# Tuning a nanobody against an actinomycete DNA-binding protein

The target is a DNA-binding protein from Actinomycetes, possibly a single domain of it. Its site is mostly helical, with adjoining loops, and mixes hydrophobic and polar side chains.

Target sequence: MEHKLLTLADVAELLNTSSAQVYALVRSGELPAMKMGGRGQWRIDPERLRQYIDRAHEQTQDWVKQNPMTRDEAVTEVDG

Starting nanobody (VHH): QVQLQESGGGLVQAGGSLRLSCAASGSVFSINAMGWYRQAPGKEREFVAAIDLAGRAIYADSVKGRFTISRDNAKNTVYLQMNSLKPEDTAVYYCAVLILLGGRRTYWGQGTQVTVSS

Folding the sequences together gives this model.
């Protein structure tokens, strides 16, 4: 049962990164989190973290398969 | 915006080793994936290796067992340890990063030359 919520520091340790990087993910809305007490006590559901990691991996696999040609083609055909 | 700086390229004898580094700076926020591509003269750019934010790596078959990719998420830096180098590894090696925030975007470095003499 996933009853314990993670702090920014907990997530940073799990991802082998800095708390500042985790905060950026939370602030952007990419990693769903809740703020407790209104003083920056962020909490992350471990299941939401797992979902985020799984999606990031899928994006990496797709990125490798599509190769630069797909992205270059999009730039030449779209507004920018 | 995001800027990538590669380093570590050079001339090495076959069988030798090099370690490439690439640091991302600028509006770097959250890097989904980092990787290396290479382009030899007269050839198309080809995939070498990539690593996701959790550290899982993907390699091209031609480099498996010889190259190792790693990343330091706190420094937004990716490394490529290249061992047992062969003349066919000669190419310009490009660092690339995938950032999803603000739209799916790939950023490229300017490249670093790796030359493997026989």
């Amino acid at each position: 049962m996933e009853h314990k919520l993670l702090t920014l520091a907990d997530v940073a340790e799990l991802l082998n990164t800095s708390s500042a990087q985790v905060y950026a993910l939370v602030r952007s809305g990419e990693l769903p989190a809740m703020k407790m007490g209104g003083r920056g006590q962020w909490r992350i559901d471990p299941e939401r973290l797992r979902q985020y990691i799984d999606r990031a991996h899928e994006q990496t696999q797709d990125w490798v398969k599509q190769n630069p040609m797909t992205r270059d083609e999009a730039v030449t055909e779209v507004d920018g | 915006q995001v800027q990538l700086q590669e380093s570590g390229g050079g001339l090495v004898q076959a069988g030798g080793s090099l370690r490439l580094s690439c640091a991302a700076s600028g509006s770097v926020f959250s890097i989904n994936a980092m990787g290396w591509y290479r382009q030899a003269p007269g050839k198309e750019r080809e995939f070498v290796a990539a690593i996701d934010l959790a550290g899982r790596a993907i390699y091209a078959d031609s480099v498996k067992g010889r190259f190792t990719i790693s990343r330091d998420n706190a420094k937004n830096t990716v490394y490529l340890q290249m061992n047992s180098l062969k003349p066919e590894d000669t190419a310009v090696y490009y660092c690339a990063v995938l950032i999803l925030l603000g739209g799916r975007r790939t950023y490229w470095g300017q490249g670093t030359q790796v030359t493997v003499s026989s």

Numbering runs sequentially along each chain, not by an antibody scheme. All structures are modeled, and the effects on binding are estimates that no experiment has tested. Each mutant is built on and compared with the baseline, the best design so far. Changes are always in the nanobody.

## 1. G35T and T106E

With G35T and T106E, the mutant is a poorer predicted binder. In the baseline, CDR1's G35 grazes target W63, while CDR3's T106 packs against it and hydrogen-bonds to it. Added bulk or charge may disturb that patch, but the mutant has no reliable pose to check.

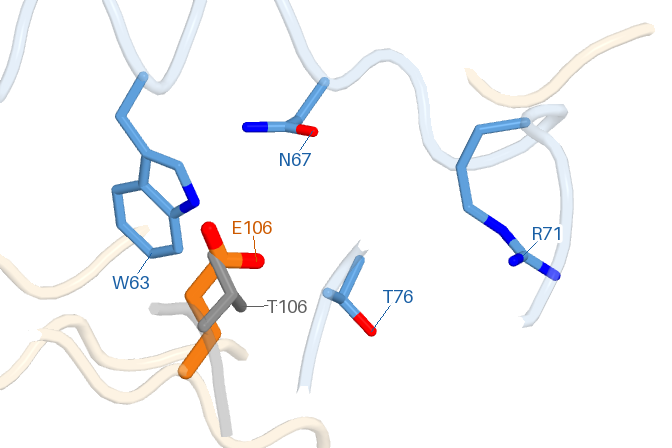
T106E near target W63 and N67, with the old side chain gray, the new one orange and target residues blue. Only one of the repeated predictions is pictured each time, with dashes for its possible hydrogen bonds; the discussion ignores those that don't recur across predictions.

## 2. F29I and D52F

Combining F29I and D52F gives a predicted loss. F29 in CDR1 rests on target A24, and D52 in CDR2 hydrogen-bonds to target H57 and touches T60. Phenylalanine cannot make that bond and may be too large, though the mutant's placement is uncertain.

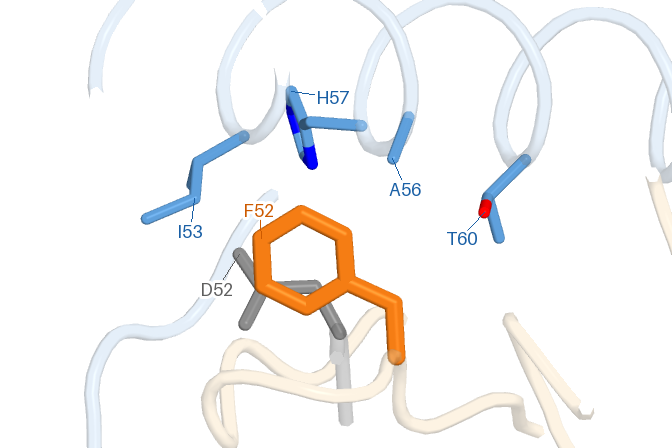
D52F beside target A56, H57 and T60.

## 3. I58D and L100T

I58D with L100T leaves predicted binding about the same. In CDR2, I58 packs against target Q61 and V64, whereas aspartate only brushes Q61. In CDR3, L100 lies on target Q59, whereas threonine skims Q59 and E30. The thinner packing carries no evident net cost, and the baseline stays.

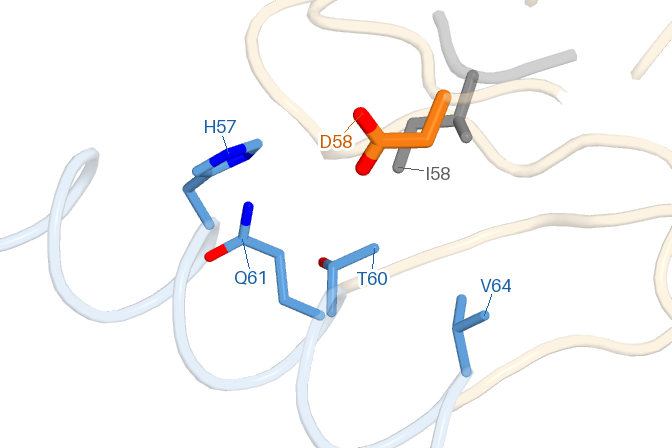
I58D near target Q61 and V64.

## 4. F29L and V97H

The F29L and V97H pair is computed to be roughly neutral. Position 29 gives up target A24 for a faint contact with Q21, and CDR3 position 97 grazes target W63 either way. Nanobody R56 gains a salt bridge to target D54, perhaps offsetting lost hydrogen bonds to target T60 and Q59. Neither change is kept.

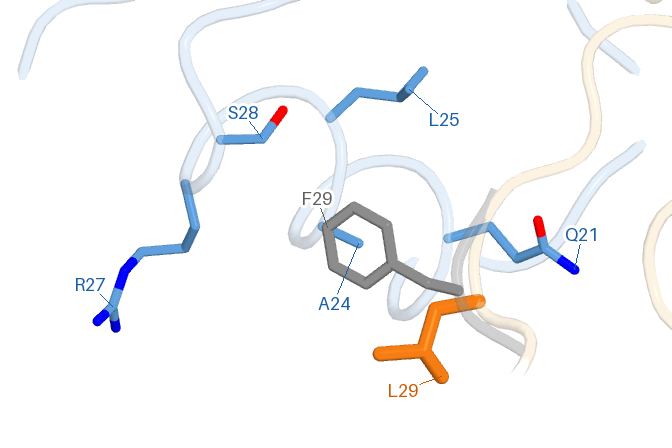
F29L near target Q21 and A24.

## 5. S30N and R56H

Little difference in affinity is expected from S30N plus R56H. CDR1 position 30 stays against target L25 and switches its hydrogen bond from target Y52 to E30. In CDR2, histidine only brushes target I53 and H57, losing arginine's bond to H57. Other contacts come and go, and the baseline holds.

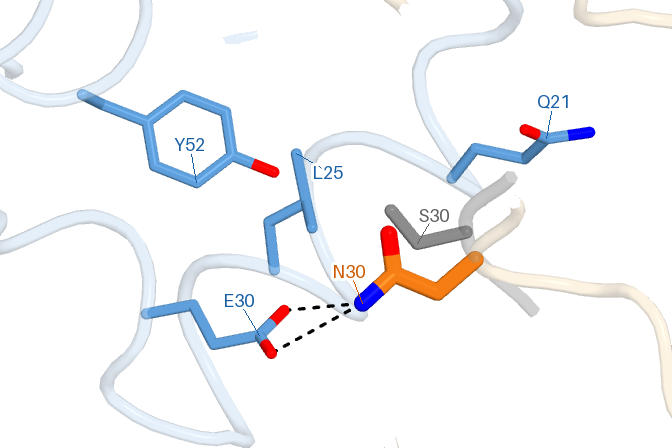
S30N among target L25, E30 and Y52.

## 6. L53I and A54G

L53I with A54G makes a better predicted binder and becomes the baseline. Both sit in CDR2. Isoleucine keeps leucine's packing on target Y52 but not A56, and position 54 still just reaches target I53. Framework A74 picks up target T17. A more flexible loop may seat the nanobody better, although the local contacts don't explain the gain.

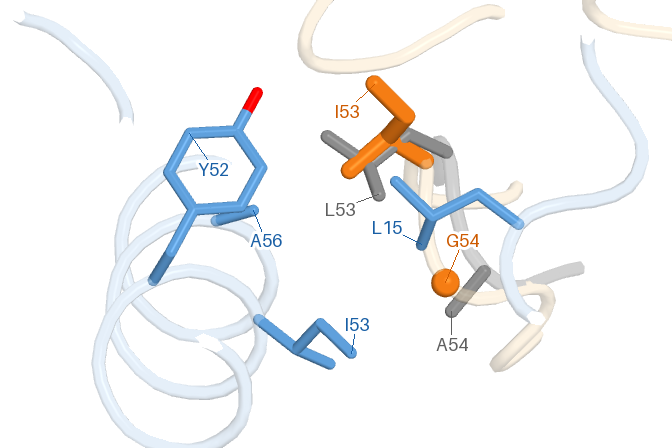
L53I and A54G near target Y52, I53 and A56.

## 7. M34L and D52L

M34L and D52L together are expected to reduce affinity sharply. CDR1's M34 only grazes target W63, while nanobody D52 hydrogen-bonds to target H57 and packs against H57 and T60. No dependable pose emerges. A large nonpolar group at 52 is again a suspect, but M34L could also disturb the nanobody's core.

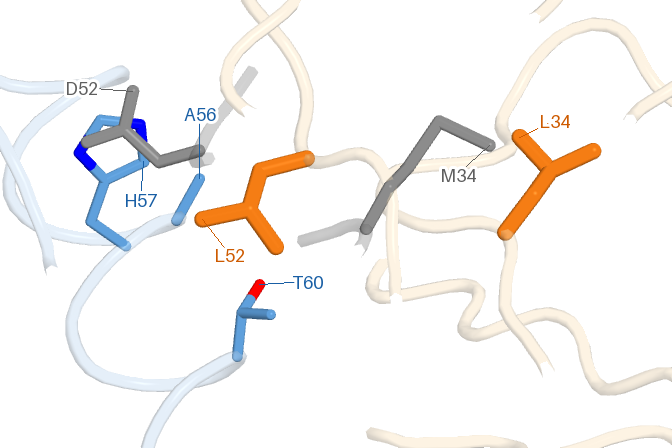
D52L and M34L, with target A56, H57 and T60.

## 8. S30E and I58P

The S30E and I58P mutant is computed to be unfavorable. Nanobody S30 now hydrogen-bonds to target E30, and glutamate instead puts a like charge beside it. Nanobody I58 covers target H57, T60, Q61 and V64, whereas proline hardly reaches V64. Repulsion, lost packing or proline's backbone constraint could each contribute.

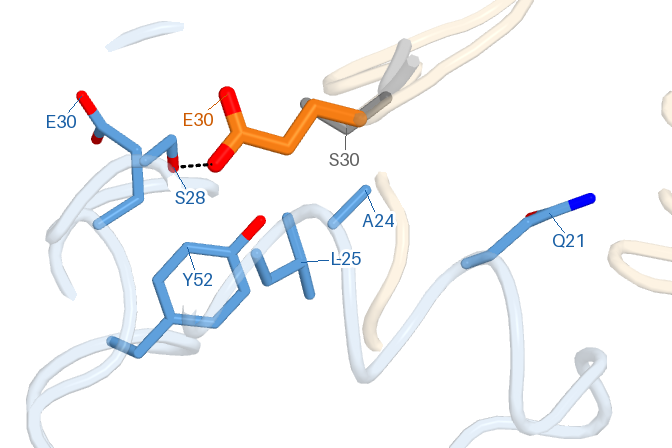
S30E near target L25 and E30.

## 9. S30G and R104P

Predicted binding hardly moves with S30G and R104P, so neither is adopted. Glycine loses serine's contacts with target L25 and E30 but hydrogen-bonds through its backbone to Q21. In CDR3, proline drops arginine's bond to target Q66 and finds no lasting partner. Neither original side chain appears essential.

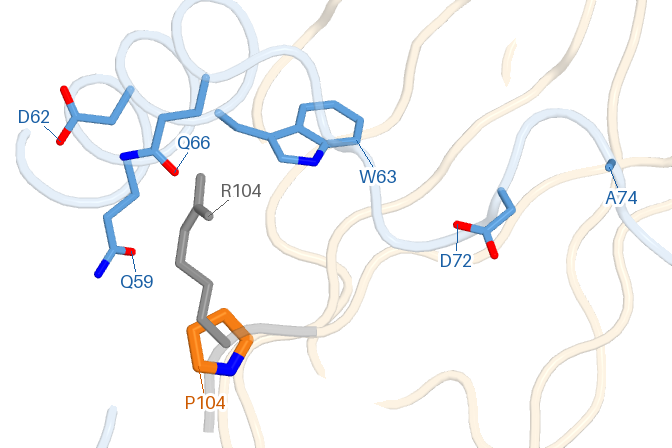
R104P near target Q59, W63 and Q66.

## 10. I53L and R104Y

A predicted loss follows from I53L with R104Y. The restored leucine packs on target Y52, as isoleucine does. Tyrosine trades arginine's bond to target Q66 for a bond and packing with Q59, while nanobody L101 leaves target S28. This fits a preference for isoleucine at 53 without isolating it.

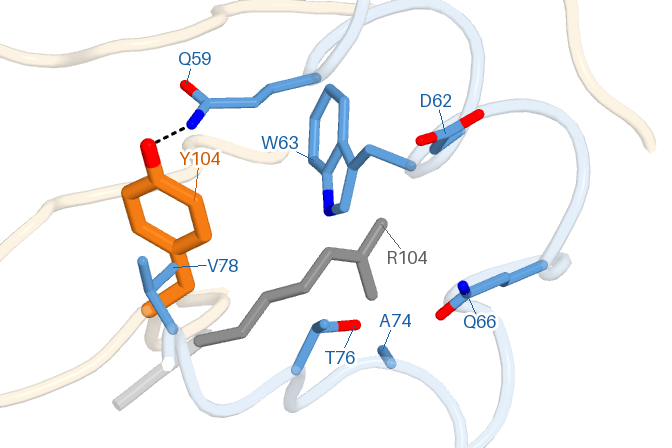
R104Y near target Q59 and Q66.

## 11. G103L and T106S

G103L plus T106S yields a poorer predicted binder. CDR3 position 103 has no persistent target contact either way. Serine at 106 keeps the hydrogen bond to target W63 but packs on D72 instead of the ring. Contacts with target L25 and S28 also lapse. Threonine's methyl may matter, or the loop may need glycine's flexibility.

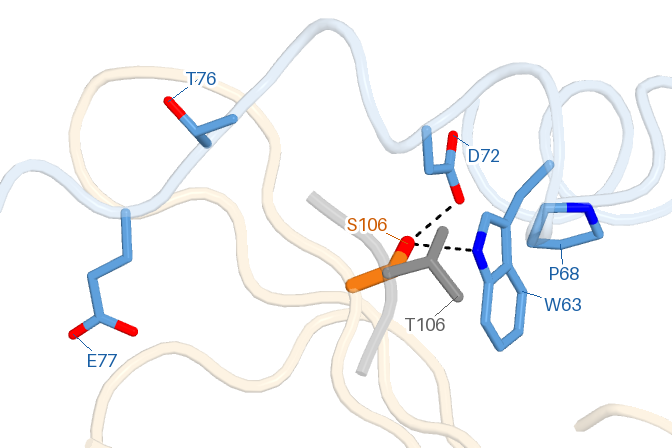
T106S near target W63 and D72.

## 12. S30Y and D52N

S30Y paired with D52N is expected to reduce affinity. Tyrosine gives up serine's bond to target E30, but spreads over A24, L25 and S28 and bonds to the A24 backbone. It may displace nanobody L101, which loses S28. Asparagine at 52 loses the bond to target H57 and touches that helix only lightly.

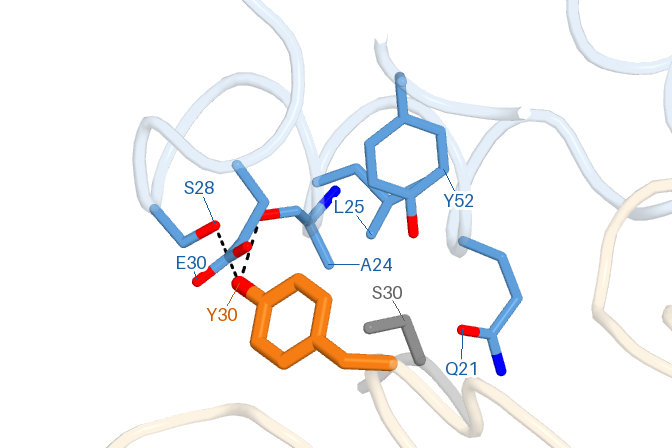
S30Y near target A24, L25 and S28.

## 13. N32L and D52S

N32L and D52S are computed to be favorable, and both carry forward. In CDR1, asparagine's hydrogen bonds to target T60 and the A56 backbone give way to leucine packing on A56 and Q59. Serine at 52 still packs on target H57 and T60, without aspartate's bond. Nanobody L101 loses target S28. Burying less polar surface against this helix may outweigh the lost bonds.

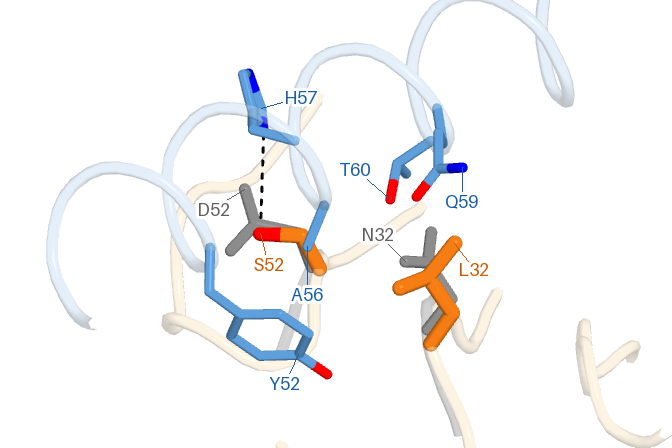
N32L and D52S along target A56, H57, Q59 and T60.

## 14. L100T and L101I

L100T with L101I is expected to enhance affinity, and this mutant becomes the baseline. Where L100 skims target E30 and Q59, threonine hydrogen-bonds to E30. L101 has no stable contact by now, but isoleucine packs on target A24, L25 and S28 and bonds to E30 through its backbone. L100T was part of neutral mutant 3, so the benefit may depend on I101 or the intervening changes.

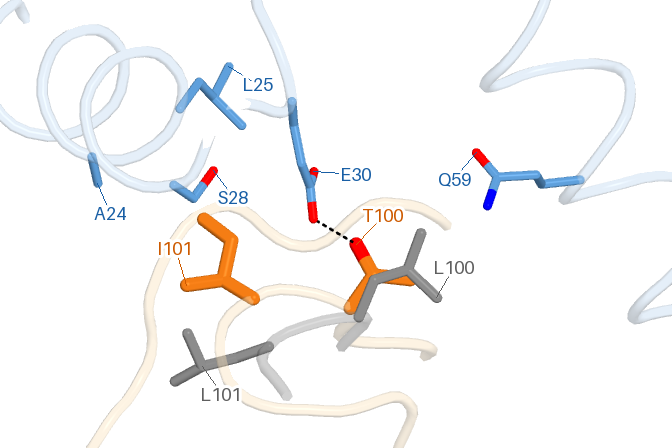
L100T and L101I near target A24, L25, S28 and E30.

## 15. V97K and R105F

V97K and R105F bring a large predicted loss. In the baseline's CDR3, V97 grazes target W63 and R105 lies against target E77. Phenylalanine removes a positive charge beside that acid, and lysine may strain the loop's base. Without a trustworthy pose, both explanations are tentative.

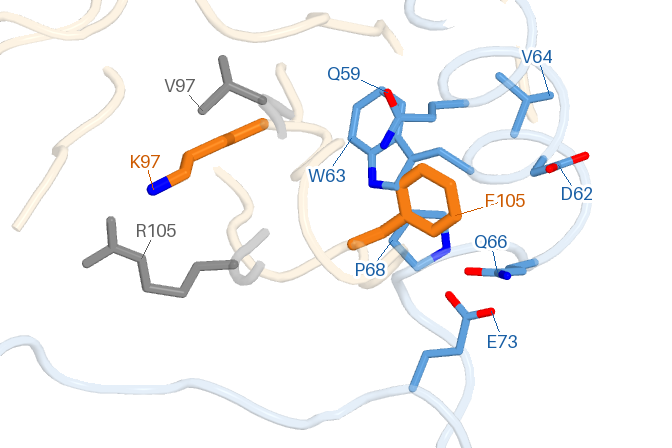
R105F and V97K laid onto the earlier design's pose, near target W63, Q66 and E73.

## 16. S52F and G102Q

The S52F and G102Q mutant is a much poorer predicted binder. Nanobody S52 sits against target H57, while CDR3's G102 has no regular target contact. The pose becomes unreliable, as in every mutant with a large hydrophobe at 52. Crowding is plausible, though losing the glycine may contribute.

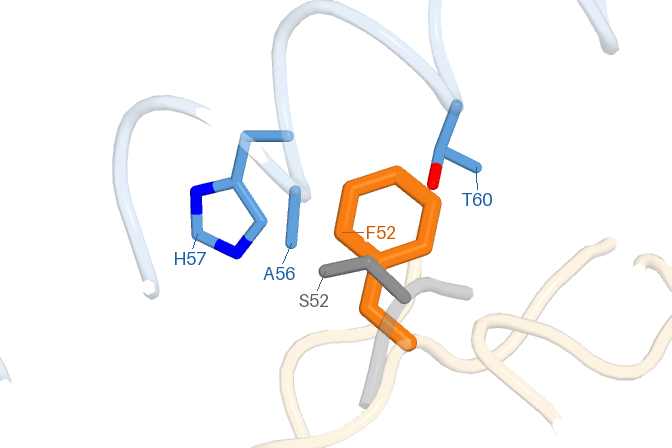
S52F beside target A56, H57 and T60.

## The final design

Mutant 14 is the best overall, carrying N32L, D52S, L53I, A54G, L100T and L101I. It is a far better predicted binder than the start, with a confidently modeled interface.

Final sequence: QVQLQESGGGLVQAGGSLRLSCAASGSVFSILAMGWYRQAPGKEREFVAAISIGGRAIYADSVKGRFTISRDNAKNTVYLQMNSLKPEDTAVYYCAVLITIGGRRTYWGQGTQVTVSS

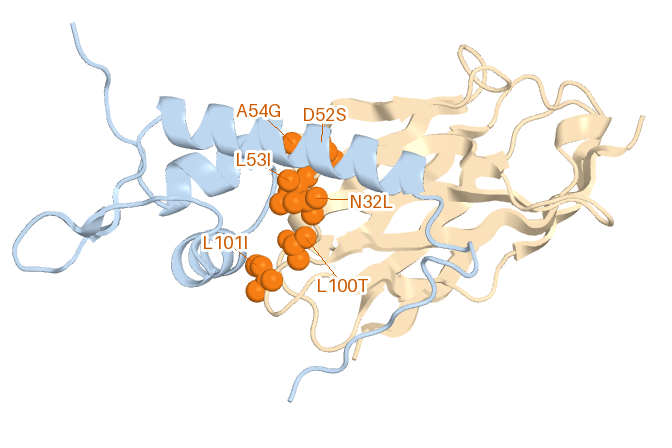
The final complex, with the target pale blue, the nanobody pale orange and side chains that differ from the start as orange spheres.

## What the predictions favor

Every mutant carries paired changes, so single-position preferences are inferences. Along the target helix from Y52 to V64, the predictions favor close packing: nanobody L32 on A56 and Q59, I53 on Y52 with glycine next door, and a small serine at 52 against H57. Nanobody R56 adds a salt bridge to target D54.

Target W63 is cradled by nanobody A33, A96, L98 and T106, the last also supplying a hydrogen bond. Framework Y37, F47 and W108 cover target V64 and P68. At the target's A24, L25, S28 and E30 patch, the favored pairing is a hydrogen-bond donor at 100 and a branched hydrophobe at 101.

The models argue against large hydrophobes at 52, and against glutamate or tyrosine at 30, where smaller neutral residues are tolerated. More tentatively, they discourage replacing T106, R105 or the CDR3 glycines, or putting lysine at 97 or proline at 58.